Researcher: The target is a Streptomyces killer toxin-like beta/gamma crystallin domain-containing protein from Catellatospora coxensis, and the binder is a nanobody, numbered straight along its chain.

Target: MGRRTSWYRSLRMTGVALAAAAVAATVVPAPAHATYVVHCETKASQIHATAGSWCFAGTGSIPVNIPQTSLVLAGDRNLLVEFSDGSSVKVNAWAIRSVCVQIFNSCVPRNTVRITRS

Starting nanobody: QVQLAETGGGLVQPGGARTLSCAASESISSFITMGWYRQAPGKPRELVAEIFLDGVPVYGDSLKGRFTISRDNAANTVNLQMNNLAPEDTALYYCNALIQRGKEYYTYWGQGTQVTVSS

The predicted pose of the binder on its target:
């Protein structure tokens, strides 16, 4: 039996959605929180790193720690990706951007510290 | 529906070399990524190498520069040159592709080809 050490207790928001309720005008806000991590589905933003891919849905800004980011797939929203060296890239919806520096036939990836979906 | 077919596996002596090839059932020129993962018995699957749409390669951390990935759009293949093989490289090697169809991303896997490095 493994120890459950999830730092993502906020990710299990199950009861929140009901308030969006019968009102069509606001169906957007109930579950539409800040950007959050999801299973990599076909429309999500993807931060592609050497250790694996991290996928995101929602809108807004989220701090992250994704070392060795090499590729960004914007998915269904415009994406701003900020790196630990203070640089950033903006990637329009459904666009793809390589974000590493190429040295000696190899990608030198960057560390992603914040993403913003809009 | 994309099909990926790996070839080039087999038995290799330590220090030996081998080239794996992955053929796709459609043009790879627009694939976002195409590359290789491996899985040894009892271990999780891990990235070996992949090549991006723009030709940029990315390698897994454990390879120490021994492997080289290349893409041949004319042959519709992605190749993995493996040099200085060691018993730790024994694994089932899978071809993988990430593609975009319209406003959706899809991932495809091959059946795998076994590479066995015997001492």
């Amino acid at each position: 039996m493994g120890r459950r050490t999830s730092w993502y207790r906020s990710l299990r928001m199950t009861g929140v959605a009901l308030a969006a309720a019968a009102v069509a005008a606001t169906v957007v806000p109930a579950p539409a929180h800040a950007t959050y991590v999801v299973h990599c589905e076909t429309k999500a933003s993807q931060i592609h790193a050497t250790a694996g891919s991290w996928c995101f849905a929602g809108t807004g800004s989220i701090p992250v720690n994704i070392p060795q980011t090499s590729l960004v797939l914007a998915g269904d929203r415009n994406l701003l990706v900020e790196f630990s060296d203070g640089s950033s890239v903006k990637v329009n919806a459904w666009a793809i951007r390589s974000v590493c520096v190429q040295i000696f036939n190899s990608c030198v990836p960057r560390n992603t510290v914040r993403i913003t979906r809009s | 529906q994309v099909q990926l077919a790996e070839t080039g596996g087999g038995l290799v002596q330590p220090g030996g070399a081998r080239t794996l090839s992955c053929a796709a059932s459609e043009s790879i020129s627009s694939f976002i990524t195409m590359g290789w993962y491996r899985q040894a018995p009892g271990k999780p699957r891990e990235l070996v190498a992949e090549i991006f749409l723009d030709g940029v390669p990315v390698y897994g951390d454990s390879l120490k520069g021994r492997f080289t990935i290349s893409r041949d759009n004319a042959a519709n293949t992605v190749n993995l040159q493996m040099n200085n093989l060691a018993p730790e490289d024994t694994a089932l090697y899978y071809c993988n592709a990430l593609i975009q169809r319209g406003k959706e991303y899809y991932t495809y896997w091959g059946q795998g080809t076994q590479v066995t490095v015997s001492s």

How does it sit?

Modeller: Its CDR3 loop lies across target Thr42, Leu73, Gly75 and Trp94. In CDR2, Glu50 hydrogen-bonds to target His48, while Phe52, Pro57 and Val58 meet target Ser70, Leu71, Asn105 and Cys107. CDR1's Ile32 touches target Ile96. All structures and binding changes here come from a model's predictions, not from measurement.

Researcher: Tell me whether Tyr105→Glu/Tyr106→Ile affects binding.

Modeller: It seems to: predicted binding weakens sharply, and no reliable pose emerges. In CDR3, Tyr105 has its ring against target Leu73, Gly75 and Trp94, and Tyr106 rests on target Thr42. Glutamate probably suits that largely nonpolar patch poorly, though either lost ring could matter.

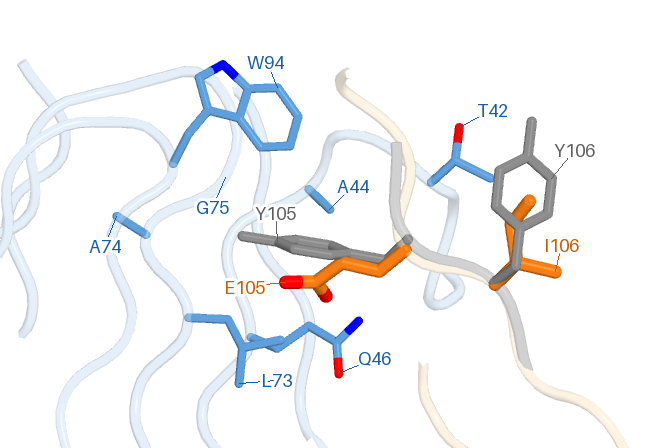
Tyr105→Glu/Tyr106→Ile laid onto the starting pose near target Thr42, Leu73 and Trp94, with old side chains gray, new ones orange and target residues blue. Here and below, any dashes link polar atoms that lie close in one sampled model; the description keeps to bonds found in a majority of the models.

Researcher: I'm curious whether Leu53→Phe holds the target more firmly.

Modeller: Yes, more firmly, by prediction. Leu53 in CDR2 has no lasting contact, whereas phenylalanine reaches target Ile96. The larger ring plausibly covers hydrophobic surface that leucine misses. This variant becomes the incumbent, the best design so far and the base for further swaps.

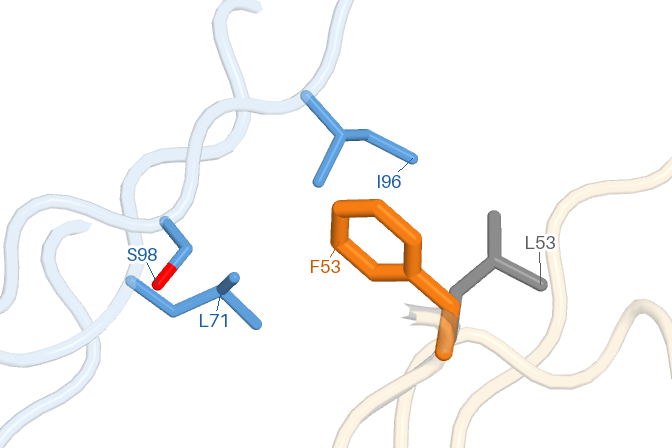
Leu53→Phe beside target Leu71, Ile96 and Ser98.

Researcher: Is the Thr33→Phe/Tyr105→Phe variant going to bind worse?

Modeller: Yes, it is predicted to be far worse, with no trustworthy pose. Thr33 in CDR1 only grazes target Leu71, and a ring there may not fit. Phe105 also lacks the hydroxyl for tyrosine's hydrogen bond to the target Gly75 backbone. This pair alone cannot separate the two.

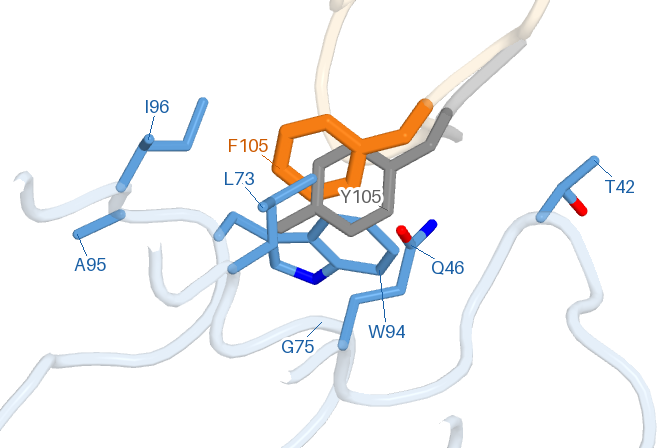
Tyr105→Phe laid onto the earlier pose near target Leu73, Gly75 and Trp94.

Researcher: Should I expect Phe52→Leu/Tyr105→Phe to boost binding?

Modeller: Yes, the model suggests a boost. Phe105 gives up the Gly75 bond, keeps its packing and its backbone bond to target Thr42, and adds target Ile96. Leu52 retreats from target His48 and Leu71, while neighbouring Phe53 gains target Leu71 and Ser98, perhaps using the freed room. Binder Glu104 also picks up target Lys43. Both swaps enter the incumbent, with neither credited alone. Since Phe105 is tolerated here, Phe33 looks the likelier cause of the previous loss.

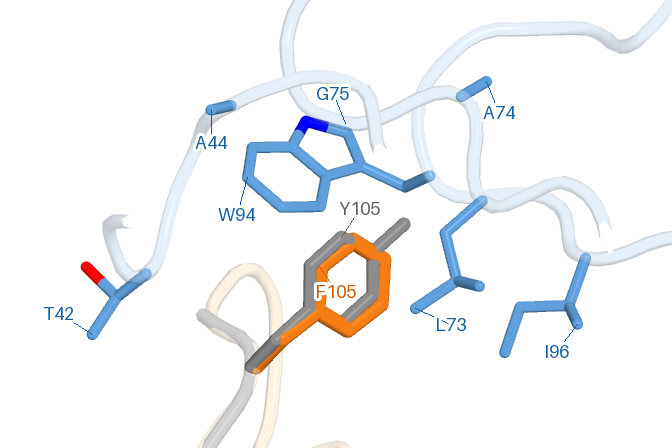
Tyr105→Phe among target Thr42, Leu73, Gly75, Trp94 and Ile96.

Researcher: Any binding penalty from Pro57→Thr/Val58→Ile?

Modeller: Yes, a predicted penalty. Pro57 only skims target residues 105 to 107, while threonine hydrogen-bonds to the target Asn105 backbone. Ile58 keeps valine's contact with target Cys107 and adds Ser70. Those CDR2 gains don't explain the decline, and the incumbent stays.

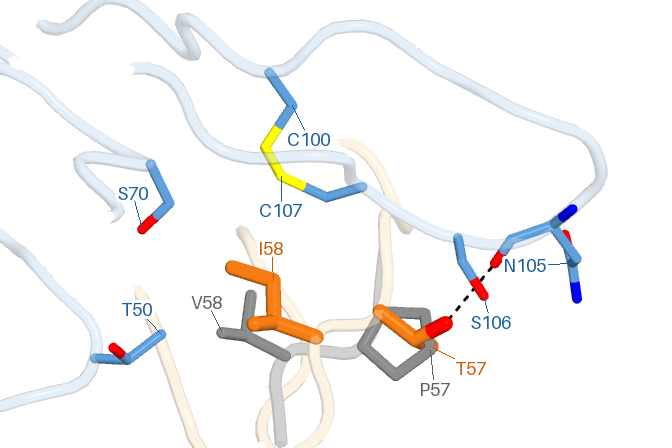
Pro57→Thr/Val58→Ile near target Ser70, Asn105 and Cys107.

Researcher: Tell me whether Asp54→Asn/Phe105→Tyr changes binding.

Modeller: It doesn't appear to in the prediction. Asp54 in CDR2 hydrogen-bonds to target Ser98, which asparagine merely brushes. Tyr105 regains the bond to target Gly75 but loses Ile96. The changes may offset each other or simply be minor, and neither is kept.

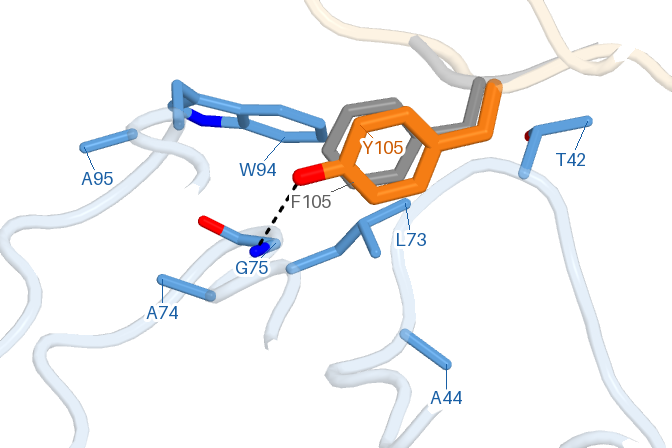
Phe105→Tyr beside target Thr42, Leu73, Gly75 and Trp94.

Researcher: Would Gln100→Phe grip the target more firmly than the incumbent does?

Modeller: No, less firmly, the model says. Gln100 in CDR3 hydrogen-bonds to the backbone of target Trp94, whereas phenylalanine just leans on that residue. A bulky, rigid ring may fit too awkwardly to repay the lost bond, even though binder Glu104 gains one to target Thr42.

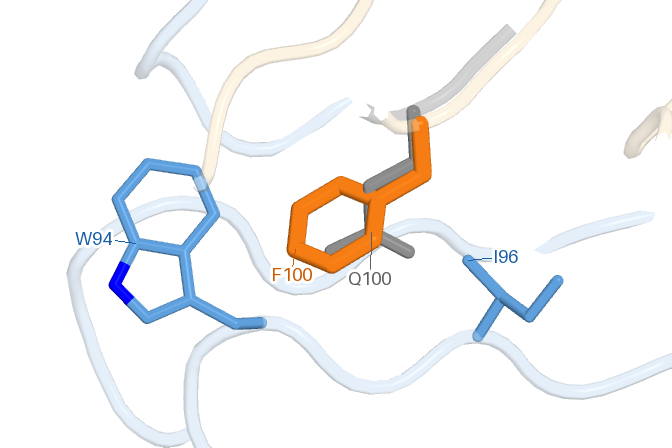
Gln100→Phe next to target Trp94 and Ile96.

Researcher: Is the Gln100→Leu variant going to bind worse?

Modeller: No, about equally, as modelled. Leucine also forfeits the bond, but nestles against both target Trp94 and Ile96. The bond therefore seems replaceable by a nonpolar side chain of suitable shape. With no gain, Gln100 stays.

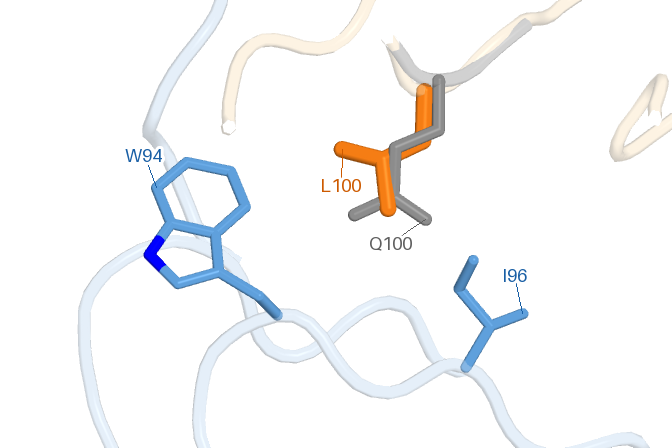
Gln100→Leu next to target Trp94 and Ile96.

Researcher: Should I expect a boost from Lys103→Arg?

Modeller: No, the prediction shows no change. Both side chains lie against target Trp94 from CDR3. Each is long and positively charged, which generally suits an aromatic face, so they seem interchangeable. Lysine remains.

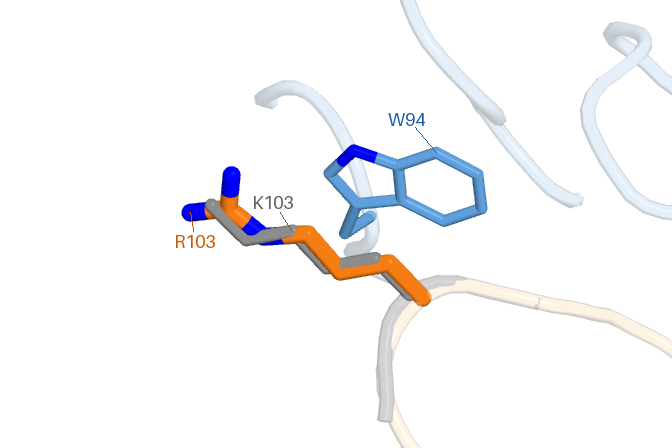
Lys103→Arg against target Trp94.

Researcher: Any penalty from Glu104→Leu/Phe105→Tyr?

Modeller: Yes, the model predicts one. Glu104 touches target Thr42 and Lys43, while leucine keeps only Thr42. Tyr105 again trades target Ile96 for the Gly75 bond. That swap appeared in a neutral pair earlier, so suspicion falls on removing a negative charge beside the target's lysine, though this isn't isolated.

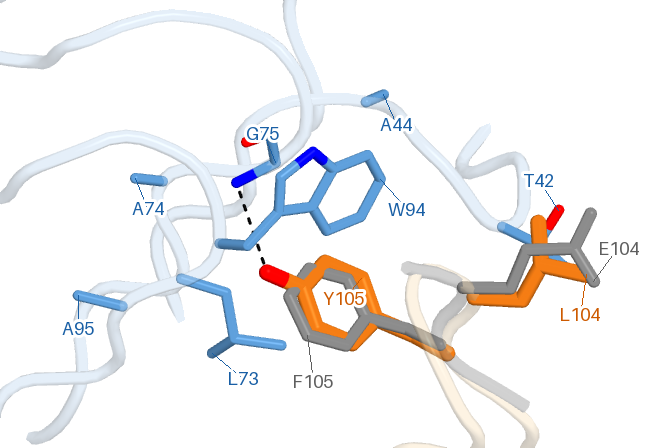
Glu104→Leu/Phe105→Tyr near target Thr42, Leu73, Gly75 and Trp94.

Researcher: Tell me whether Leu52→Tyr/Tyr59→Trp affects binding.

Modeller: It seems to: computed binding weakens. Where Leu52 makes only glancing contact, tyrosine hydrogen-bonds to target Ser70 and presses on Leu71. Trp59, like the tyrosine before it, hardly reaches target Thr50. Elsewhere, binder Asp61 gains a bond to that threonine, Leu47 leaves it, and Glu50 leaves target His48. The larger side chains may shift how CDR2 sits, and neither is kept.

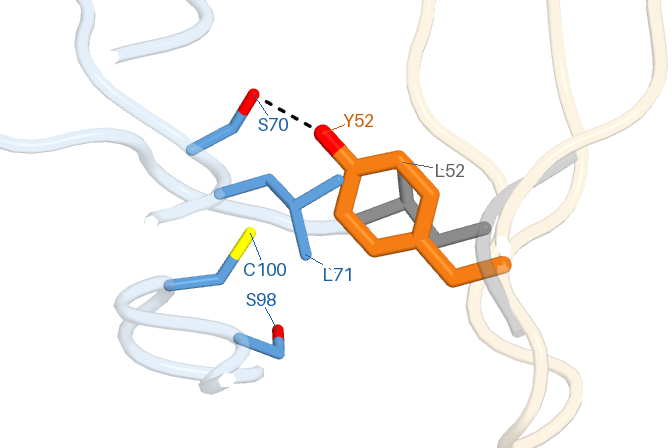
Leu52→Tyr near target Ser70, Leu71, Ser98 and Cys100.

Researcher: I'm curious whether Glu50→Asn/Pro57→Leu binds more firmly than the incumbent.

Modeller: Yes, more firmly in the model. Asn50 abandons glutamate's bond to target His48 and makes no stable contact. Leu57 forms a backbone-to-backbone hydrogen bond with target Asn105, plausibly because it has the amide hydrogen that proline lacks. Binder Ile32 also gains target Leu73, and Val56 gains target Cys100. Thr57 bonded to Asn105 too, in a weaker variant, so such a bond is no guarantee. Both swaps join the incumbent.

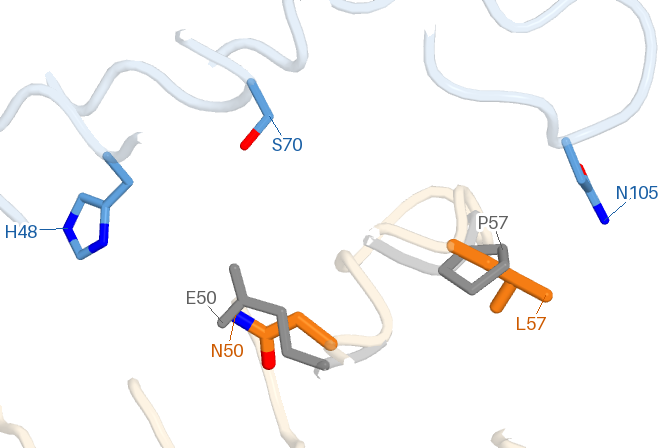
Glu50→Asn/Pro57→Leu near target His48, Ser70 and Asn105.

Researcher: Is Leu98→Gly/Lys103→Ala going to bind worse?

Modeller: Yes, far worse by prediction, and the pose becomes uncertain. Leu98 rests on target Leu73 and Lys103 on target Trp94. Trimming both probably strips away that packing, and glycine may also loosen CDR3. Their shares are unknown.

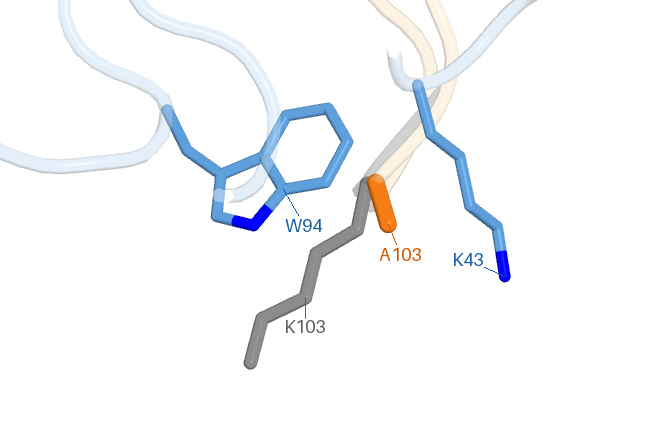
Lys103→Ala laid onto the earlier pose near target Lys43 and Trp94.

Researcher: Should I expect Phe53→Leu/Val58→Ala to boost binding?

Modeller: No, expect a steep decline in modelled binding. Phe53 spans target Leu71, Ile96, Arg97 and Ser98, while leucine holds none of them steadily. Ala58 scarcely reaches target Cys107, and binder Ile32 and Val56 lose contacts too. This fits the earlier gain from Phe53 alone, though the shorter side chain at 58 may contribute.

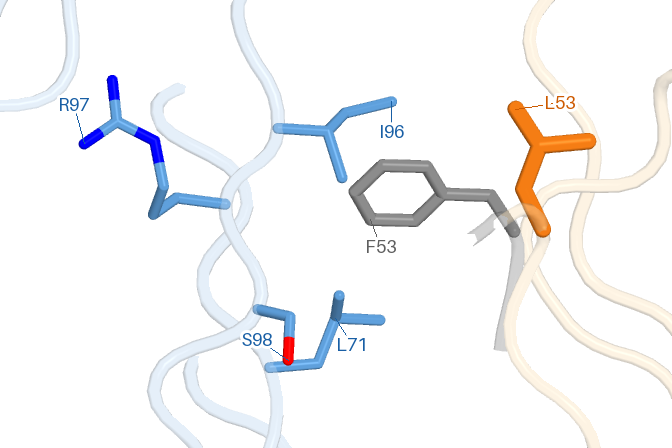
Phe53→Leu beside target Leu71, Ile96, Arg97 and Ser98.

Researcher: Any binding penalty from Leu98→Met/Phe105→Tyr?

Modeller: None is predicted, and no bonus either. Methionine touches target His48 in place of leucine's Leu73, and Tyr105 exchanges target Ile96 for the Gly75 bond. Position 98 seems to accept another sizeable nonpolar side chain. The incumbent stands.

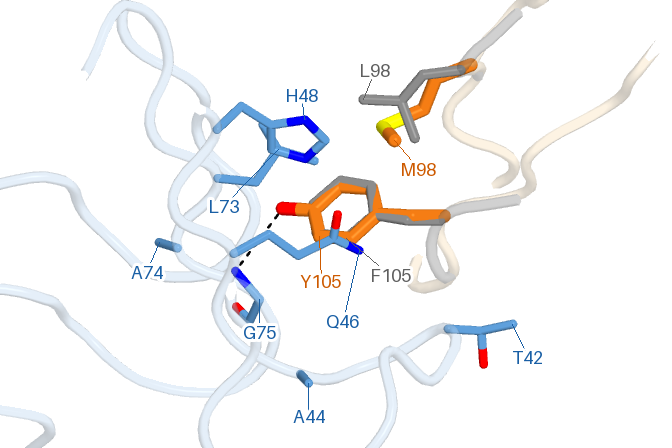
Leu98→Met/Phe105→Tyr near target His48, Leu73 and Gly75.

Researcher: Tell me whether Lys103→Arg/Phe105→Tyr alters binding.

Modeller: It doesn't appear to, as computed. Arginine stays on target Trp94. Tyr105 bonds to target Gly75 and touches Gln46 but loses Ile96, while binder Gln100 loses its bond to target Trp94. Arginine was neutral alone, so the two rings at 105 look roughly equivalent. Neither swap is kept.

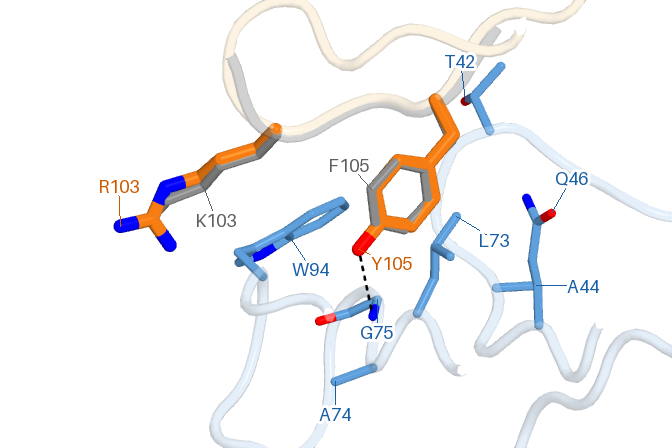
Lys103→Arg/Phe105→Tyr near target Gln46, Leu73, Gly75 and Trp94.

Researcher: Which design comes out best overall?

Modeller: The one carrying Glu50→Asn/Phe52→Leu/Leu53→Phe/Pro57→Leu/Tyr105→Phe. It is predicted to bind far better than the start, with a confidently modelled interface.

Final nanobody: QVQLAETGGGLVQPGGARTLSCAASESISSFITMGWYRQAPGKPRELVANILFDGVLVYGDSLKGRFTISRDNAANTVNLQMNNLAPEDTALYYCNALIQRGKEFYTYWGQGTQVTVSS

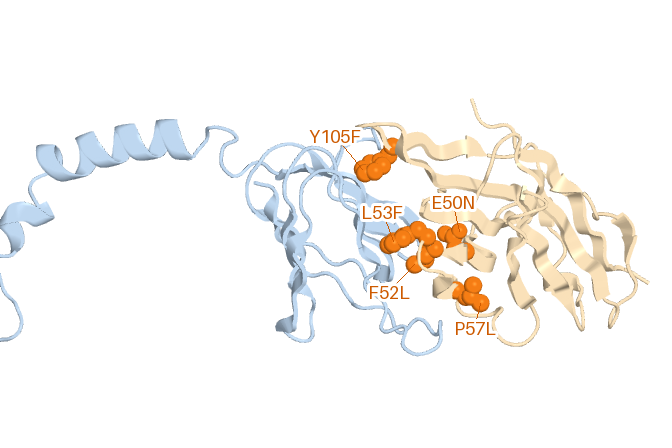
The whole final complex, with the target pale blue, the binder pale orange and the side chains that differ from the start as orange spheres.

Researcher: What does this target want from a binder?

Modeller: The predictions favor covering its hydrophobic surface at Leu71, Leu73, Trp94 and Ile96. On the binder, that means phenylalanine at 53, the one gain traced to a single swap, and phenylalanine or tyrosine at 105. They are supported by Ile32, leucine or methionine at 98, glutamine or leucine at 100, and lysine or arginine at 103.

Around that core, the predictions favor Glu104 beside target Lys43, Val58 on target Cys107, and Leu52 and Leu57 in CDR2, the latter paired with Asn50. This evidence comes from combined swaps.

They disfavor phenylalanine at binder 100 and probably 33, replacing the rings at 105 and 106 together, and shrinking 53 with 58 or 98 with 103. Extra hydrogen bonds alone are a poor guide, since several appear in variants predicted to bind worse.